The target was a copper metallochaperone from Alphaproteobacteria.

Target sequence: MRTLIVSLALFAAACGAPEQVPAPAESAGPTVSVSEAWATPTPGGVAVSAGYLTIANSGAEADRLVGAATPRAGRVELHTMTMTDGIMEMRQIESIDVPAGGSAAFAPGGNHLMFIDVATPFAEGEDIPLTLTFEHAGDVQATLPVRAGGHSGH

Starting minibinder sequence: QKRRYYMVPLDKKGPAQTFERTFKGKTYKLILDEEGWLMAIVEDDVTIDEFREFLREFRREMRERQ

Computed backbone of the complex, before any changes:
């Protein structure tokens, strides 16, 4: 005498679909990445260098770069730059917005990182470690190869 | 406080120097590099027009000291 009893739990039929779990997100929250990163050599007699990079925010919410640091400099400042009649004007700013789904560029003639109190000069061919601090993404690591092609806005 | 930086090339290279000037009540920290650049480090309220006035006076002083 075979008896196979399958209890059918009747989970009828509210016509509400169960909440669909989205495909697994690769991360929870803002996602930022860095590309096109490099730094300038340190000029003789001046303990400063510039840094350049592009920040992409693939997240659904805006983020904000609020700081940067490296063991290779006493401090790192965020700067804007304008050129007027052969005068470079650079101003320290506290933060840079990175829009949701957008980017922020640090490029020669525009925004840049300024490395201050560089005790050991940056030399062509070195790699400078950089920690970028974002308001939501937190700390993001980047590496800046040192190459010719830009000098603190000239 | 926040700083503002002005940079210009000068006519001649020379030894690296760091010094200060007061001009119209504002302090200019000045760095001459070996490549002939002048960097001025100032308070964020020093405008480019004020820097131009300073630069004219600074260049006049350099010519008179030849």
């Amino acid at each position: 005498m075979r008896t196979l009893i399958v209890s059918l739990a009747l989970f009828a039929a509210a016509c509400g679909a169960p909440e669909q779990v989205p495909a697994p997100a690769e991360s929870a929250g803002p996602t930022v990445s860095v590309s096109e990163a490099w730094a300038t050599p340190t000029p003789g007699g001046v303990a400063v260098s510039a840094g350049y990079l592009t920040i992409a925010n693939s997240g659904a919410e805006a983020d904000r770069l609020v700081g940067a640091a490296t063991p290779r400099a006493g401090r790192v400042e965020l700067h804007t730059m304008t050129m007027t009649d052969g005068i470079m004007e650079m101003r320290q700013i506290e933060s840079i917005d990175v829009p949701a789904g957008g980017s922020a560029a640090f490029a020669p003639g525009g925004n840049h990182l300024m490395f201050i109190d560089v005790a050991t000069p940056f030399a062509e061919g070195e790699d400078i470690p950089l920690t970028l601090t974002f308001e939501h993404a937190g700390d993001v690591q980047a590496t800046l190869p040192v190459r010719a092609g830009g000098h603190s806005g000239h | 406080q926040k700083r503002r930086y002005y940079m210009v090339p000068l006519d001649k290279k020379g030894p690296a120097q760091t010094f200060e000037r007061t001009f119209k009540g504002k302090t200019y920290k000045l760095i001459l590099d070996e490549e002939g650049w002048l960097m001025a480090i100032v308070e964020d309220d020093v405008t480019i027009d004020e820097f131009r006035e300073f630069l004219r006076e600074f260049r006049r002083e350099m010519r008179e000291r030849q």

All structures and binding outcomes described here were computed predictions, and none was measured experimentally.

## Step 1: positions 2, 5 and 34

On this prediction, changing binder lysine 2 to serine, tyrosine 5 to valine and glutamate 34 to serine would make binding far weaker. Val5 kept the backbone hydrogen bond to target Met90 but lost the tyrosine's packing against target His79 and hydrogen bond to target Glu77. Ser2 no longer reached target Glu94, and binder Trp37 parted from target His154. These losses apparently outweighed a new salt bridge between binder Asp44 and target Arg91, and the starting design remained the incumbent.

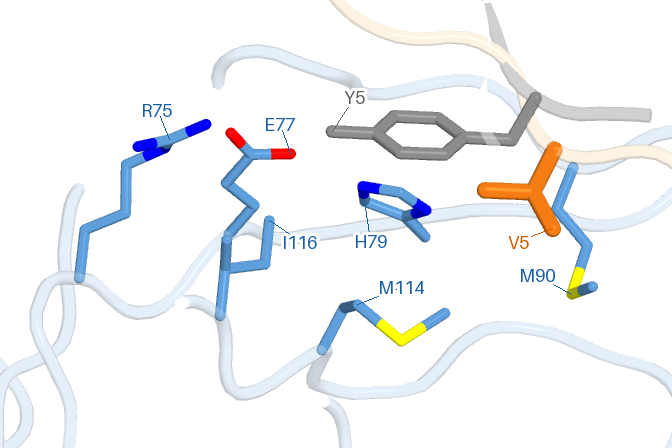
Tyrosine 5 to valine, with the old side chain gray, the new one orange, and target residues including Glu77, His79 and Met90 blue. Each close-up shows one of several predicted models, with close polar atoms joined by dashes; only those that persist from model to model count as bonds in the text.

## Step 2: positions 4, 6 and 44

With binder arginine 4 changed to aspartate, tyrosine 6 to glutamate and aspartate 44 to arginine, affinity was expected to decrease sharply. The variant could not be placed reliably on the target and was discarded. Arg4 and Tyr6 had both bonded to target Glu89, so repulsion by the new carboxylates was a plausible but unconfirmed cause.

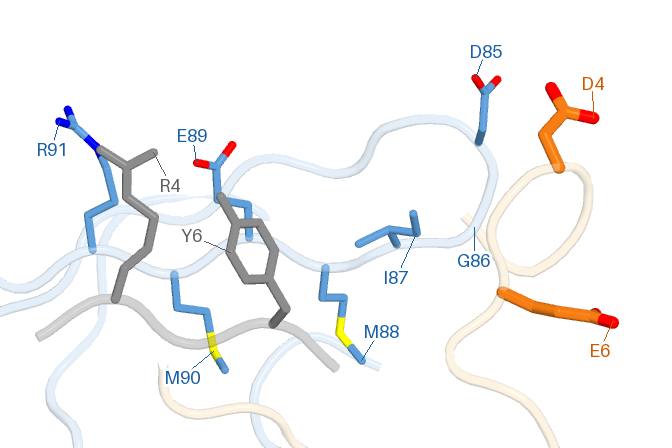
Tyrosine 6 to glutamate and arginine 4 to aspartate, overlaid on the incumbent's pose near target Ile87, Glu89 and Arg91.

## Step 3: positions 3, 4 and 35

Our calculations indicated that changing binder arginine 3 to valine, arginine 4 to alanine and glutamate 35 to lysine favored complex formation. Arg4 had formed a salt bridge with target Glu89 but lay close to the like charge of target Arg91. Ala4 still packed against that arginine, which gained hydrogen bonds with binder Tyr6 and Asp44, while binder Met39 met target Val48. Val3 lost a backbone bond to target Gln92, and Lys35 made no lasting contact. Relief of repulsion may have helped, although no substitution was isolated. All three were carried forward.

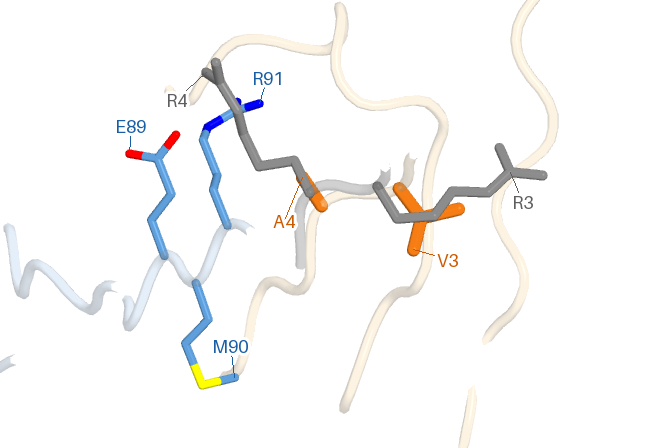
Arginine 4 to alanine and arginine 3 to valine, with target Glu89, Met90 and Arg91.

## Step 4: positions 2, 34 and 37

Changing binder lysine 2 to arginine, glutamate 34 to serine and tryptophan 37 to asparagine was predicted to be unfavorable for binding. Arg2 preserved the salt bridge to target Glu94, but Asn37 kept none of the indole's contacts with target Met88, Ser152 and His154. Loss of that broad surface seemed the likeliest cause, and the incumbent stood.

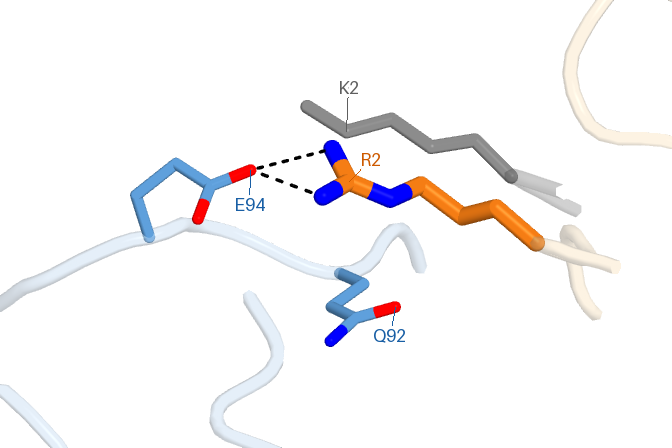
Lysine 2 to arginine, with target Gln92 and Glu94.

## Step 5: positions 33, 34 and 52

The variant changing binder aspartate 33 to leucine, glutamate 34 to aspartate and arginine 52 to asparagine was modelled as binding about as well as the incumbent. Either side chain at position 33 only grazed target Pro43 and Val46. Asn52 gave up the salt bridge to target Asp85, perhaps offset by new packing of binder Leu55 against target Ile87. The substitutions were not retained.

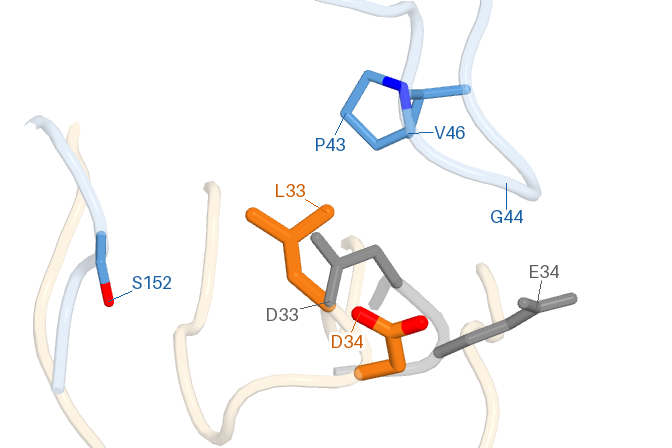
Aspartate 33 to leucine and glutamate 34 to aspartate, with target Pro43, Gly44 and Val46.

## Step 6: positions 3, 4 and 5

The model suggested that changing binder valine 3 to arginine, alanine 4 to arginine and tyrosine 5 to tryptophan left affinity lower than before. Trp5 added packing against target Met114 and Ile116. Arg4 regained its salt bridge to target Glu89 but again brought positive charge near target Arg91, whose hydrogen bonds with binder Tyr6 and Asp44 disappeared. That disruption may have masked any benefit of the larger ring, and the incumbent was kept.

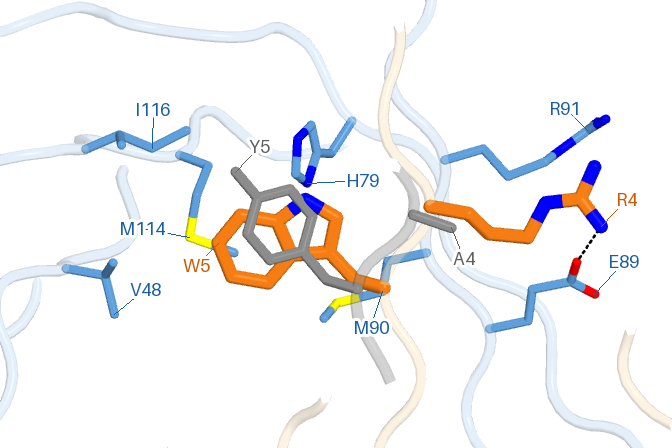
Tyrosine 5 to tryptophan and alanine 4 to arginine, with target His79, Glu89, Arg91, Met114 and Ile116.

## Step 7: positions 5, 7 and 55

On this prediction, changing binder tyrosine 5 to arginine, methionine 7 to isoleucine and leucine 55 to arginine would weaken binding. Ile7 preserved the contacts with target Met88 and Met90, and Arg55 reached target Ile87. However, Arg5 did not pack against target His79, and binder Trp37 and Met39 lost target Met88 and Val48, respectively. Poorer nonpolar packing was a possible cause, and the variant was dropped.

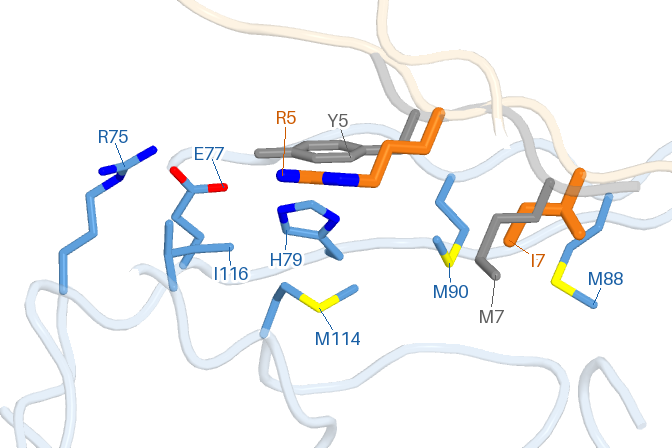
Tyrosine 5 to arginine and methionine 7 to isoleucine, with target His79, Met88 and Met90.

## Step 8: positions 2, 6 and 44

With binder lysine 2 changed to glutamate, tyrosine 6 to phenylalanine and aspartate 44 to glutamine, affinity was expected to decrease. Charge reversal at position 2 removed the salt bridge to target Glu94. Phe6 lay against target Ile87 and Glu89 but, lacking a hydroxyl, lost the hydrogen bonds to target Glu89 and Arg91. Gln44 kept its backbone bond to the latter. The costs could not be separated, and the incumbent remained.

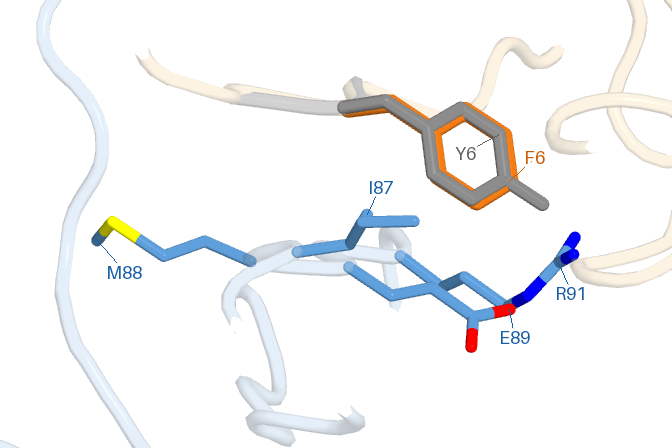
Tyrosine 6 to phenylalanine, with target Ile87, Glu89 and Arg91.

## Step 9: positions 6, 34 and 46

Our calculations indicated that changing binder tyrosine 6 to arginine, glutamate 34 to phenylalanine and valine 46 to isoleucine strongly disfavored complex formation. Arg6 paired with target Glu89 but replaced a hydrogen bond to target Arg91 with a probably repulsive approach. Neither Phe34 nor Ile46 engaged the target consistently, whereas Val46 had bonded to that same arginine through its backbone. Nothing was carried forward.

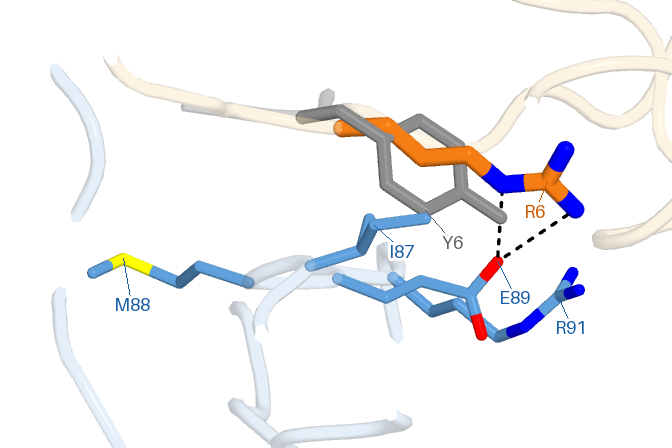
Tyrosine 6 to arginine, with target Ile87, Glu89 and Arg91.

## Step 10: positions 4, 8 and 35

Changing binder alanine 4 to arginine, valine 8 to glutamine and lysine 35 to aspartate was computed to be unfavorable for binding. Gln8 still rested on target Ile87, and position 35 stayed out of contact. As in step 6, Arg4 paired with target Glu89 while target Arg91 lost its bonds with binder Tyr6 and Asp44, again suggesting a charge conflict. The incumbent was retained.

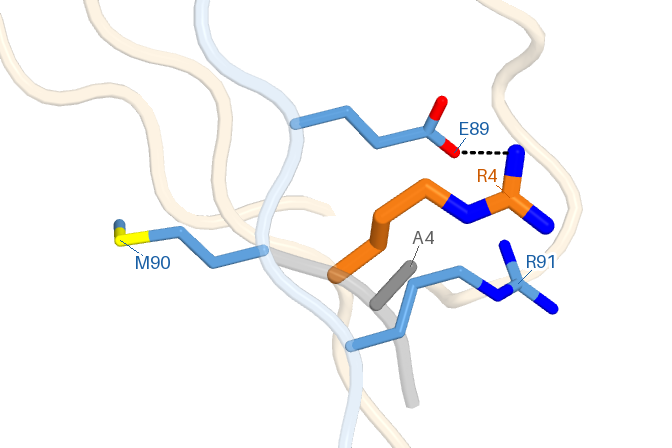
Alanine 4 to arginine, with target Glu89, Met90 and Arg91.

## Step 11: positions 6, 51 and 52

The variant changing binder tyrosine 6 to arginine, phenylalanine 51 to tyrosine and arginine 52 to glycine was predicted to be a far weaker binder than the incumbent. Arg6 again sat near the like charge of target Arg91. Tyr51 maintained packing against target Ile87, but Gly52 lost the salt bridge to target Asp85 and may also have destabilized its helix. The variant was set aside.

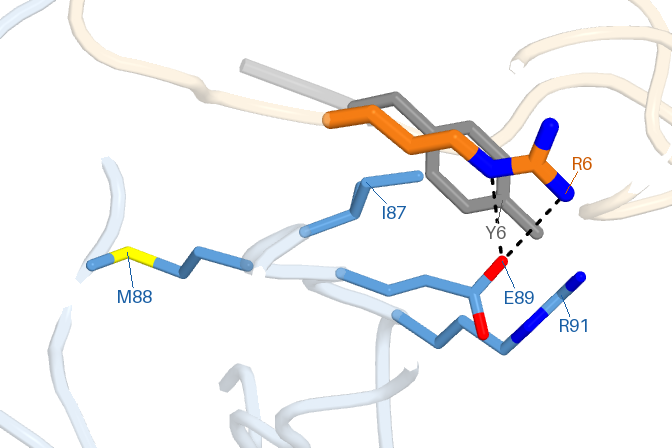
Tyrosine 6 to arginine, with target Ile87, Met88, Glu89 and Arg91.

## Step 12: positions 5, 7 and 34

The model suggested that changing binder tyrosine 5 to methionine, methionine 7 to alanine and glutamate 34 to leucine left affinity lower. The backbone bonds at positions 5 and 7 survived, but Met5 exchanged target His79 for Met114, Ala7 fell short of target Met90, and the binder shifted position. Backbone pairing alone seemed insufficient to hold the original fit, and the incumbent stood.

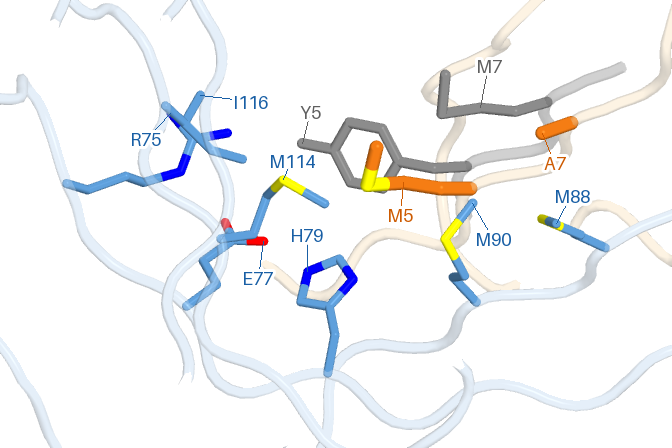
Tyrosine 5 to methionine and methionine 7 to alanine, with target His79, Met88, Met90 and Met114.

## Step 13: positions 6, 37 and 46

On this prediction, changing binder tyrosine 6 to valine, tryptophan 37 to aspartate and valine 46 to tryptophan would make binding much weaker. Val6 only brushed the target strand, Asp37 lost the indole's contacts, and the binder moved. Trp46 packed against target Glu89 instead of bonding to target Arg91, which apparently could not make up for the missing aromatic groups. The variant was discarded.

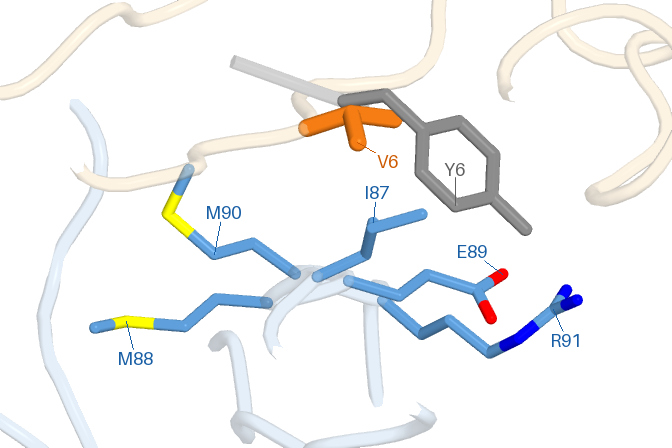
Tyrosine 6 to valine, with the target strand from Ile87 to Arg91.

## Step 14: positions 6, 34 and 48

With binder tyrosine 6 changed to phenylalanine, glutamate 34 to aspartate and isoleucine 48 to histidine, affinity was expected to increase. His48 kept the packing against target Thr84 and Ile87 and added a hydrogen bond to the threonine's backbone. Asp34 settled against target Gly44, and binder Asp44 gained a salt bridge to target Arg91. Phe6 lost the hydroxyl's bonds but still covered target Glu89. Because Phe6 and Asp34 had each appeared earlier without a gain, His48 was a plausible contributor, though never tested alone. This variant became the incumbent.

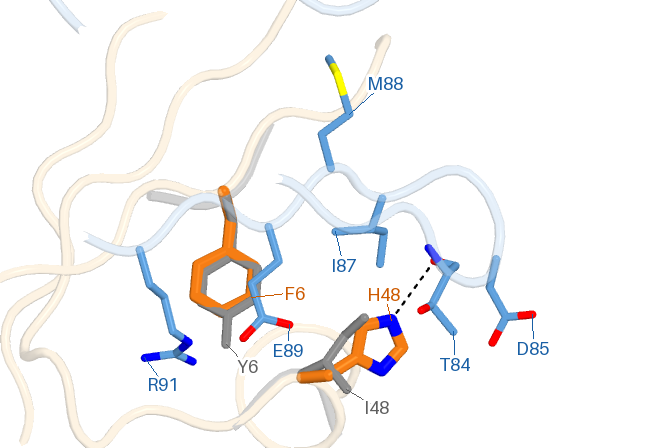
Tyrosine 6 to phenylalanine and isoleucine 48 to histidine, with target Thr84, Ile87, Glu89 and Arg91.

## Step 15: positions 6, 8 and 37

Our calculations indicated that changing binder phenylalanine 6 to histidine, valine 8 to threonine and tryptophan 37 to histidine strongly disfavored complex formation. No dependable bound arrangement emerged, so contacts could not explain the result. Each substitution made a packing side chain more polar, which may have suited the target's largely nonpolar strand poorly. None was kept.

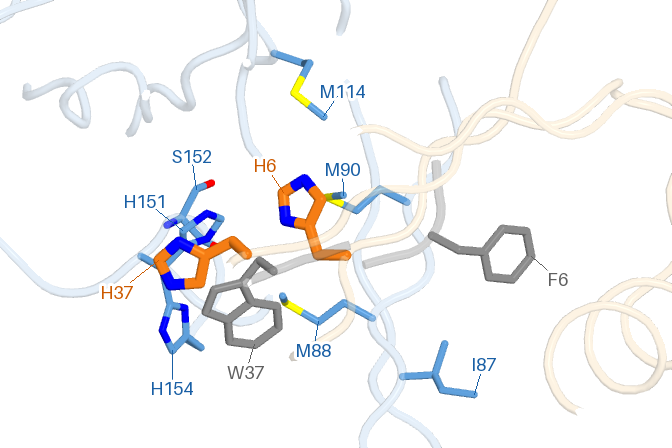
Phenylalanine 6 to histidine and tryptophan 37 to histidine, overlaid on the incumbent's pose near target Ile87, Met88 and His154.

## Step 16: positions 6, 7 and 8

Changing binder phenylalanine 6 to histidine, methionine 7 to phenylalanine and valine 8 to threonine was predicted to be highly unfavorable for binding. The contacts gave no clear reason: Phe7 still packed against target Met88 and Met90, while His6 and Thr8 gained hydrogen bonds to target Glu89 and Gly86, respectively. Both polar substitutions were shared with step 15, so the cost of stripping water from them may have mattered. The incumbent remained.

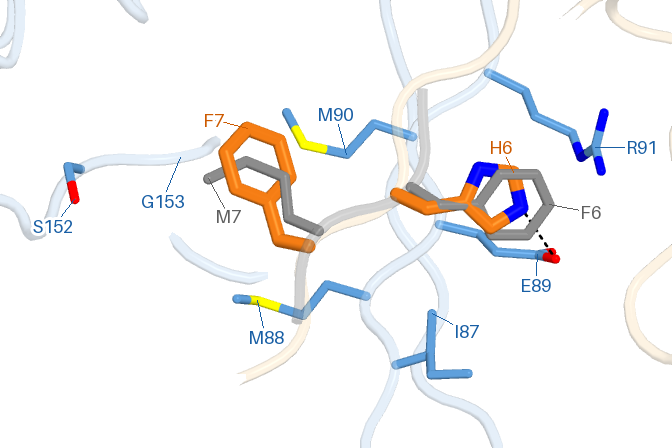
Methionine 7 to phenylalanine and phenylalanine 6 to histidine, with target Met88, Glu89, Met90 and Gly153.

## Step 17: positions 4, 16 and 37

The variant changing binder alanine 4 to aspartate, alanine 16 to tyrosine and tryptophan 37 to threonine was modelled as a far weaker binder than the incumbent. Asp4 bonded to the target backbone at Met90 and Gln92, as did Tyr16 at Gly44. However, Thr37 lost target Met88 and His154, and binder Asp44 lost its hydrogen bond and salt bridge to target Arg91. These losses probably dominated, and the variant was not adopted.

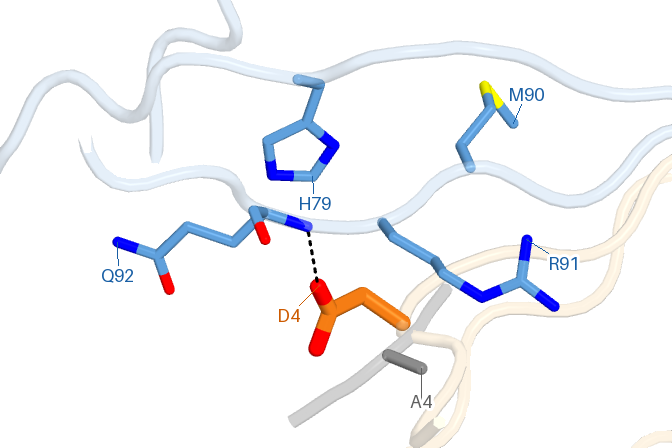
Alanine 4 to aspartate, with target His79, Met90, Arg91 and Gln92.

## Final design and target preferences

The best design was that of step 14, which was predicted to bind far better than the starting design. It carried arginine 3 to valine, arginine 4 to alanine, tyrosine 6 to phenylalanine, glutamate 34 to aspartate, glutamate 35 to lysine and isoleucine 48 to histidine, and its interface was modelled with confidence.

Final sequence: QKVAYFMVPLDKKGPAQTFERTFKGKTYKLILDDKGWLMAIVEDDVTHDEFREFLREFRREMRERQ

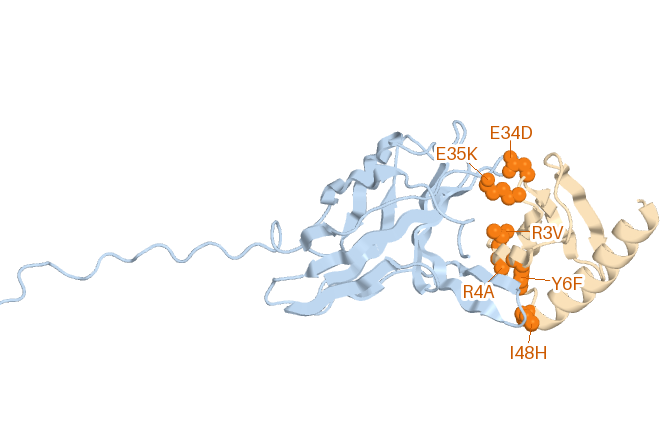
The final complex, with the target pale blue, the binder pale orange and side chains that differ from the start as orange spheres.

The predictions favored a binder strand paired through positions 5 and 7 with the backbone of target Met90 and Met88. Along it, they preferred tyrosine at 5 against target His79, phenylalanine or tyrosine at 6 over target Glu89, methionine at 7 against the target methionines, and valine at 8 against target Ile87. Nearby, tryptophan at 37 covered target Met88 and His154, and nonpolar Ile31 and Met39 met target Val46 and Val48. On the binder helix, His48 and Phe51 packed against target Ile87 and Arg52 paired with target Asp85, although that salt bridge appeared replaceable. Target Arg91 was best accommodated by a small, neutral residue at binder position 4, with Asp44 and the Val46 backbone as its polar partners.

Since substitutions always came in groups, these preferences remained inferences. The predictions argued against charged residues of either sign at binder positions 4 and 6, beside the oppositely charged target Glu89 and Arg91. They also disfavored nonaromatic residues at 5, smaller polar residues at 37, and polar replacements at 8 or histidine at 6, even where these added hydrogen bonds.